The target is a nuclear transport factor 2 family protein from Streptomyces. The site is a patch of aromatic and aliphatic side chains, bordered by loops that offer acidic groups and exposed backbone.

Target sequence: MKPTHEDTVEIARVLALWGHIMDDRELGRLGEVLTEDAEWDGSVFGFEPVVGLESIASVLGADGHASAHHTTNIVVSEGPGDEARVRSKALGVVDGGTVVSVAYADDLRRTADGWRISKRVIQVK

Starting minibinder, 94 residues: ALYFILSEESFEKLIEALIESKEVTLKDIRRPSEDQIIIEFEYEGYILRFNVNFAFGQAWTRVESENLDVAKELIERTLKELGIDVPILQSSKN

Predicted starting complex, target first:
Amino acid sequence: MKPTHEDTVEIARVLALWGHIMDDRELGRLGEVLTEDAEWDGSVFGFEPVVGLESIASVLGADGHASAHHTTNIVVSEGPGDEARVRSKALGVVDGGTVVSVAYADDLRRTADGWRISKRVIQVK
Amino acid sequence: ALYFILSEESFEKLIEALIESKEVTLKDIRRPSEDQIIIEFEYEGYILRFNVNFAFGQAWTRVESENLDVAKELIERTLKELGIDVPILQSSKN
């Protein structure tokens, strides 16, 4: 799918909303940014991919997560079928004020209710 | 395998409790890098291998064992005794 400018704006909103959901610990809202069958891939940290909203919420609900999540460097490109490919970075603030940076390689799917992340791959850069 | 994420503080408490346990024998500790630790325990005749990656101020913990039910029982009981509530995911693969 080739994203329009309107699609690009909505995708950026979804990625920003992820940060707010994480910071506010409103993990019951993950369905607003993820598909029900979403895959979250933390294999860079030794995990097998986690599939589904409930399992992803369990992993993201762990203590000690970053106190702030800022999505940056969003690049939206054409993806297969009803999906778009998205690259982004996230800056997180962890205990003691240390800033951490990760990269995401995402697939987003256009659903009847808007854009949702169908796959998120964590990368270390 | 078993998968769970702990704060660094909670991870340290879990490992300390296992090291001090009379039911558990520490067999090996290795540090492949500054962000990784591998710890092996023996419990009830089974090896529990903790493969841990530190990221985002958290310990991303994978536990491998020939008997995941025994490993899960020990870990859940120990976490409960420490007052730590964390979901433990289990993969269909070891």

The binder lays its beta sheet across target W40, F45, F47 and V59, with target E48 on one flank and the D63 to H65 loop on the other. All structures and binding effects here are computed, and none has been measured. Replacements always refer to the binder.

## Variant 1: positions 3 and 58

Y3->W + Q58->H replaces a tyrosine lying against target F47 and E48, and a glutamine that hydrogen-bonds to the target D63 backbone and contacts G64 and H65. The pair is a predicted loss for binding. W3 keeps the tyrosine's partners and adds target G46, but H58 only grazes H65 and S67. A weaker hold on that loop may be responsible.

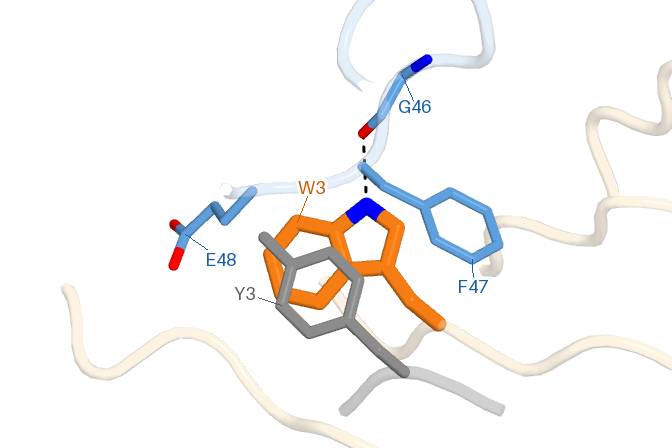
Y3->W beside target G46, F47 and E48, with the old side chain gray, the new one orange and target residues blue. Throughout, dashed lines are the polar contacts of just the one model drawn; some don't hold up in repeat predictions, and the text doesn't count them.

## Variant 2: positions 58 and 89

Q58->I + L89->V changes the same glutamine and a strand 6 leucine resting on target V50 and V59. Predicted affinity is compromised. No reliable bound arrangement emerges, so the new contacts are unknown. Isoleucine lacks a hydrogen-bonding side chain and valine has less reach than leucine, and either could matter.

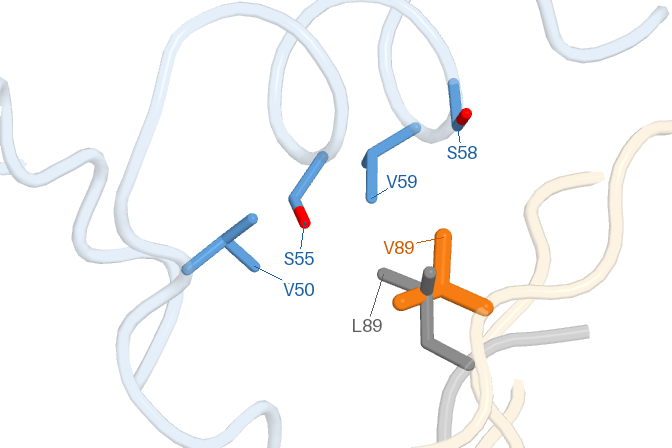
L89->V with target V50, S55, S58 and V59.

## Variant 3: positions 5, 55 and 87

In I5->N + A55->M + P87->L, the original isoleucine touches target F47, V59 and A62, the alanine F45, and the proline S58. The change is modelled as roughly neutral for binding. N5 trades F47 packing for a hydrogen bond to the V59 backbone, M55 reaches target V124, and the L87 backbone bonds to S58. Gains and losses may cancel.

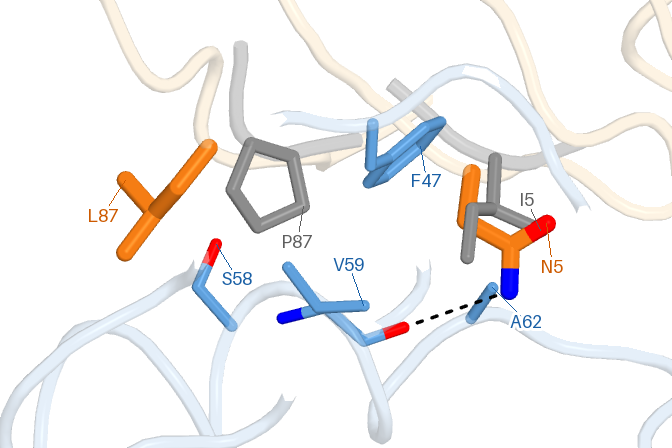
I5->N + P87->L near target F47, S58, V59 and A62.

## Variant 4: positions 61 and 62

T61->Y + R62->T alters strand 5, where the threonine brushes target F47 and the arginine hydrogen-bonds to the G46 backbone. This is a computed loss for binding. The binder cannot be placed with confidence, leaving open whether the added bulk or the missing arginine is at fault.

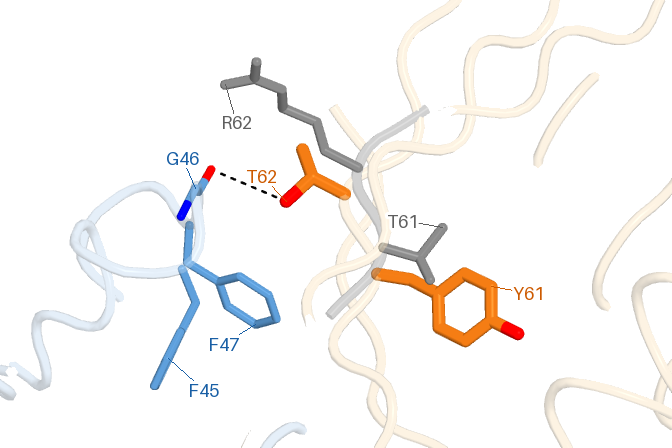
T61->Y + R62->T beside target F45, G46 and F47.

## Variant 5: positions 7 and 91

S7->Q + S91->G replaces a loop serine paired backbone to backbone with target D63, and a strand serine bonded to target E48. Expected affinity is essentially unaltered. Q7 lies against target G64, while G91 hardly meets E48. The backbones of binder S92 and K93 now bond to E48, which may compensate.

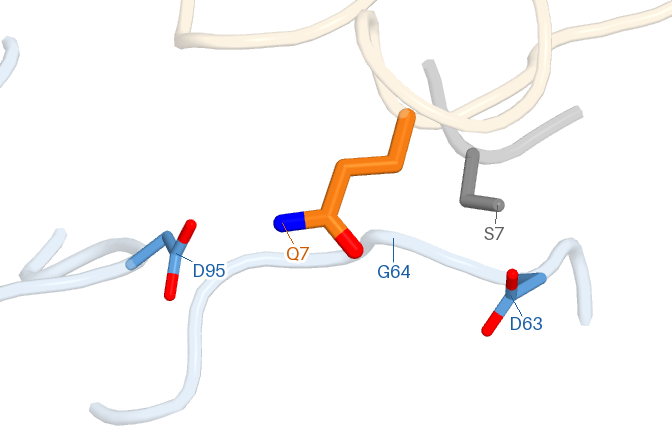
S7->Q with target D63, G64 and D95.

## Variant 6: positions 3 and 58

Y3->F + Q58->N removes the hydroxyl from the ring on target F47 and E48, and shortens the amide that reaches the D63 backbone. The change is predicted to hurt binding. There is no dependable model of the complex, though asparagine may be too short to reach the loop.

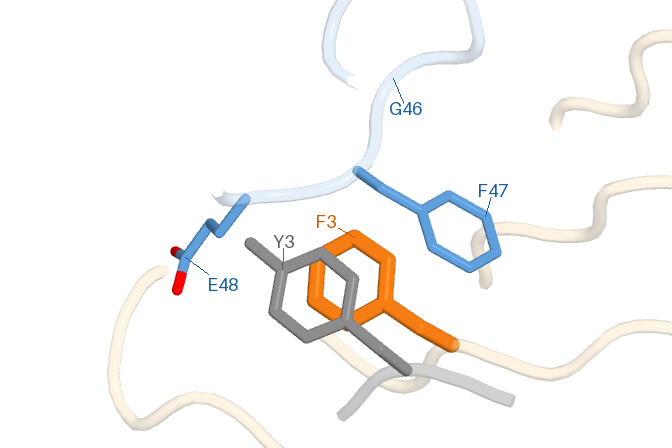
Y3->F next to target G46, F47 and E48.

## Variant 7: positions 56, 62 and 93

F56->L + R62->M + K93->P involves a ring against target F45, V100 and V102, the arginine bonded to G46, and a lysine skimming E48. The set is about binding-neutral in the prediction, so the starting design remains the running best. L56 keeps the ring's partners, M62 loses the hydrogen bond and P93 makes no lasting contact. New bonds from binder I5, S7 and S10 to target D63 may offset the losses.

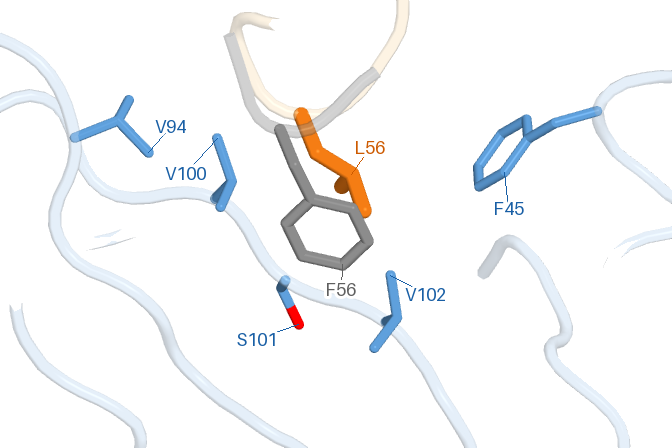
F56->L among target F45, V94, V100 and V102.

## Variant 8: positions 4 and 61

F4->Q + T61->V replaces two strand residues that only graze target F47. Predicted affinity is improved, and this becomes the running best. Q4 settles against target A62, V61 stays peripheral, and binder S7 and S10 gain hydrogen bonds to target D63. Closer engagement of that loop plausibly helps, although neither replacement can be credited alone.

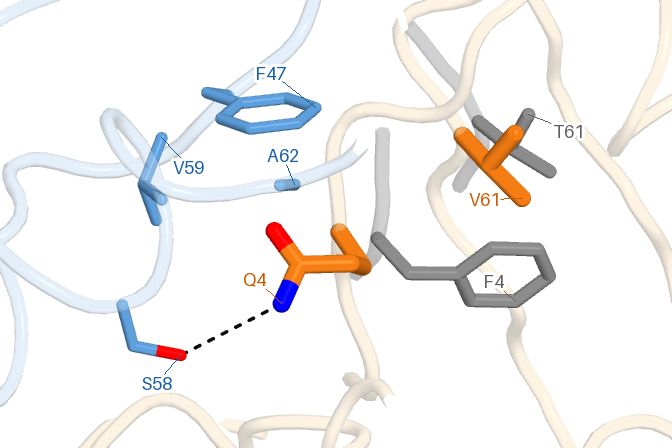
F4->Q + T61->V with target F47, S58, V59 and A62.

## Variant 9: positions 10 and 58

S10->F + Q58->H changes the helix 1 serine bonded to target D63, and the glutamine, now bonded to the target G64 backbone. The change is expected to hurt binding badly. F10 finds no stable partner, H58 scarcely reaches G64 and H65, and binder S7 loses packing and a hydrogen bond with D63. Loosening the loop at both places probably explains the large drop.

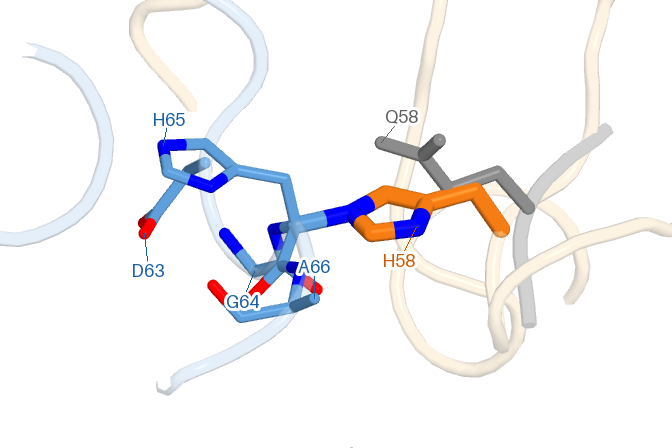
Q58->H along target D63, G64, H65 and A66.

## Variant 10: positions 6, 19 and 24

L6->F + I19->K + V24->A lies mostly outside the interface: the leucine brushes target D63, and the others make no consistent contact. The set is a predicted gain for binding and is carried forward. The new residues are similarly uninvolved. Elsewhere, binder Q4 gains target V59 and binder I5 gains W40, while S7 and S10 each lose a bond to D63. The sheet may sit differently, but the contacts give no clear explanation.

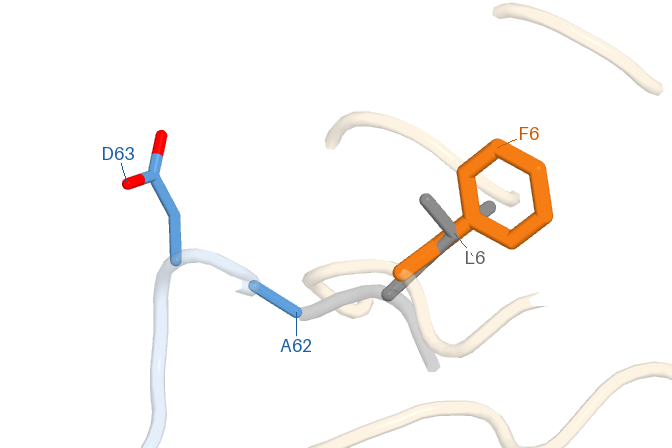
L6->F near target A62 and D63.

## Variant 11: positions 3 and 58

Y3->W + Q58->N replaces the tyrosine, now against target F47, V50 and V59, and the glutamine, again bonded to the D63 backbone. Computed affinity is severely compromised. W3 retains only F47, and N58 makes just glancing contact with target G64 and H65. Poorer packing and a lost loop anchor could both contribute.

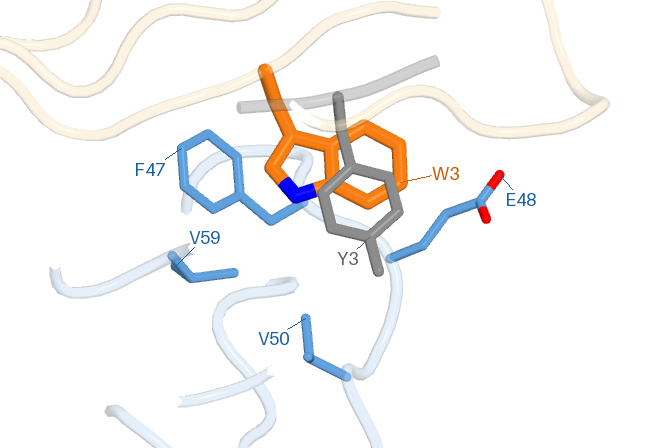
Y3->W with target F47, E48, V50 and V59.

## Variant 12: positions 3 and 10

Y3->L + S10->T changes that same tyrosine and a serine that currently has no regular target partner. The change is predicted to help binding, giving a new running best. L3 rests on target F47 and E48, and T10 hydrogen-bonds to target D63, as does binder S7 again. Leucine seems sufficient to cover F47, and threonine may hold its hydroxyl better, but their effects are not separated.

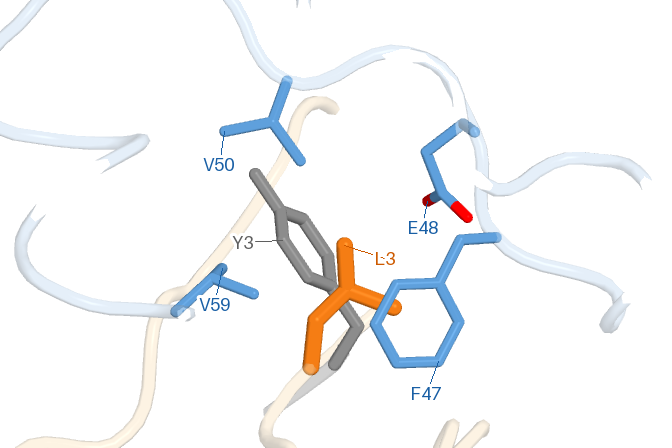
Y3->L beside target F47, E48, V50 and V59.

## Variant 13: positions 3, 6 and 53

L3->N + F6->L + N53->D alters the leucine on target F47 and E48, the ring skimming A62 and D63, and a strand 4 asparagine that touches F45 and bonds to its backbone. This is a large modelled loss for binding. N3 keeps only F47, L6 remains marginal, and D53 touches F45 without the bond. Aspartate cannot donate to a backbone carbonyl, which is one likely cost. A salt bridge present in the running best, from binder R62 to target E48, also disappears.

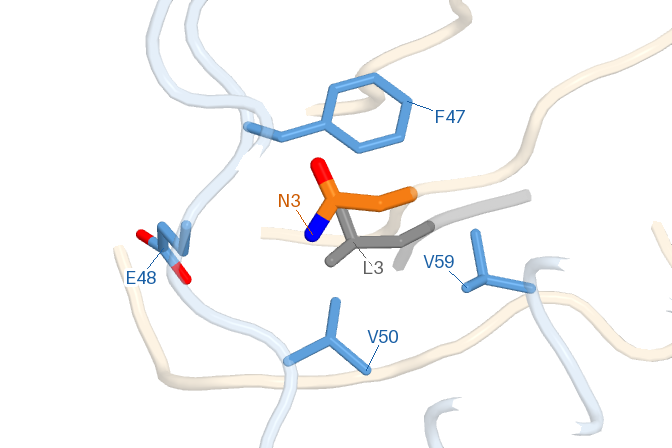
L3->N near target F47, E48, V50 and V59.

## Variant 14: positions 4, 87 and 91

In Q4->P + P87->F + S91->A, the glutamine bonds to the target S58 backbone and touches V59 and A62, the proline grazes S58, and the serine bonds to E48. Predicted affinity is sharply compromised. No trustworthy placement results. Proline may distort strand 1, on top of the loss of side-chain hydrogen bonds.

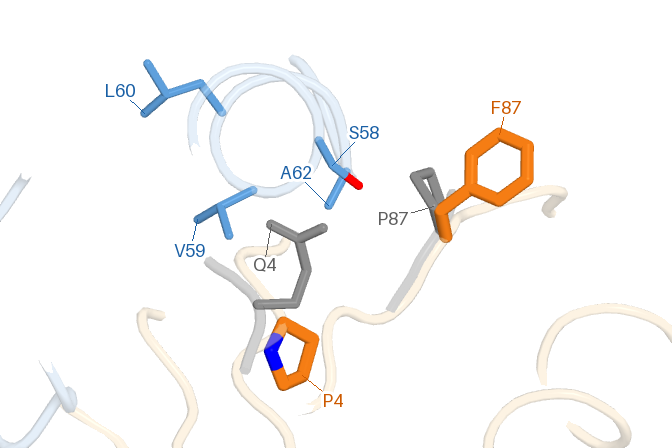
Q4->P + P87->F with target S58, V59, L60 and A62.

## Variant 15: positions 62 and 87

R62->E + P87->R replaces the arginine that lies on target F47 and pairs with E48, plus the proline near S58. The change is computed to hurt binding greatly. The bound geometry is uncertain, but repulsion between the new glutamate and target E48 is a reasonable suspect.

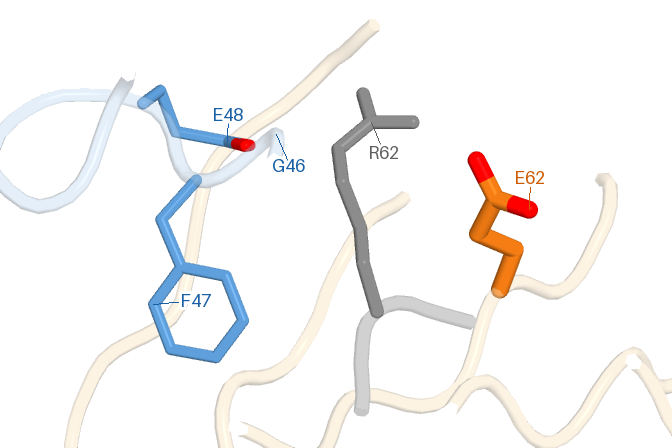
R62->E overlaid on the earlier design's pose, with target G46, F47 and E48.

## Variant 16: positions 58 and 62

Q58->S + R62->Y changes the glutamine, here bonded to target H65, and the arginine paired with E48. The pair is a large predicted loss for binding. The new serine hardly reaches H65, while Y62 contacts and hydrogen-bonds to E48. A neutral bond may be a poor substitute for the salt bridge, and serine looks too short for the loop.

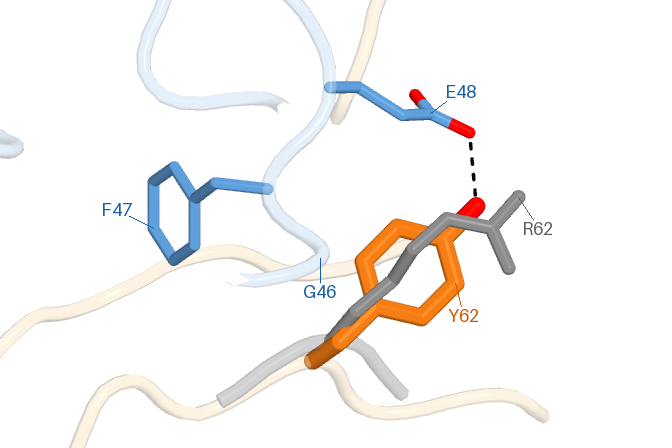
R62->Y beside target G46, F47 and E48.

## Variant 17: positions 56 and 89

F56->R + L89->I replaces the ring on target F45 and V102 and the leucine on V50 and S55. Expected affinity is heavily compromised. The complex is too uncertain to read contacts from. Putting a charge into a hydrophobic patch is probably costly, though the differently branched isoleucine may contribute.

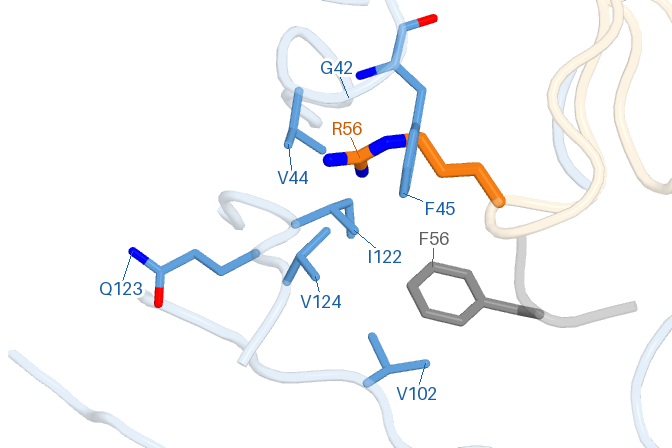
F56->R overlaid on the earlier design's pose, near target F45, V102, I122 and V124.

## Variant 18: positions 6, 55 and 56

F6->Y + A55->L + F56->W enlarges the ring grazing target A62 and D63, the alanine on F45, and the ring on F45 and V102. The change is predicted to hurt binding severely. Y6 stays marginal and L55 keeps F45, but W56 leaves it for a broader surface including target H69, G92 and V100. Binder Q4 also loses target S58, V59 and A62, suggesting that the extra bulk shifts the whole sheet.

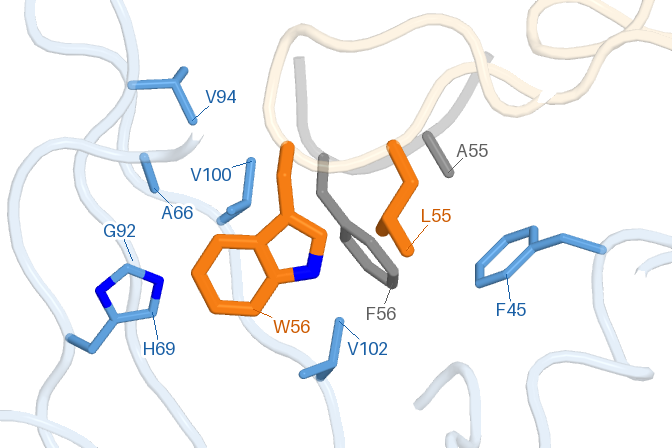
A55->L + F56->W among target F45, H69, G92, V100 and V102.

## The overall best design

Variant 12 is the overall best, carrying Y3->L + F4->Q + L6->F + S10->T + I19->K + V24->A + T61->V. It is predicted to bind far better than the start, and its interface is modelled with confidence.

Final sequence: ALLQIFSEETFEKLIEALKESKEATLKDIRRPSEDQIIIEFEYEGYILRFNVNFAFGQAWVRVESENLDVAKELIERTLKELGIDVPILQSSKN

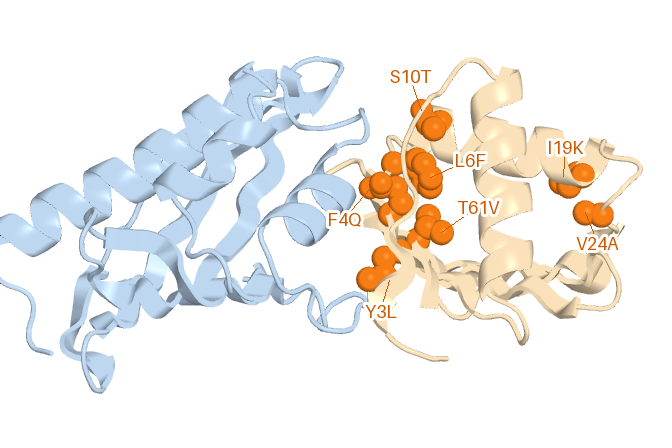
The final complex, with the target pale blue, the binder pale orange and side chains that differ from the start as orange spheres.

The predictions favor a hydrophobic center, with binder L3, I5 and W60 covering target F47, the latter two also reaching W40, and A55, F56 and W60 surrounding target F45. Leucine appears tolerated at 56, and binder L89 extends the packing to target V50.

Around that center they favor polar groups of suitable reach: binder Q4 and N53 for the target S58 and F45 backbones, small hydroxyl side chains at 7 and 10 for target D63, and R62 with S91 for target E48. Glutamine is preferred at binder position 58, since every variant replacing it fares worse, though always alongside another replacement.

The predictions disfavor variants with an acid at 53 or 62, proline at 4, a large ring at 10, tryptophan or asparagine at 3, and arginine or tryptophan at 56. Each of these warnings is inferred from combined replacements.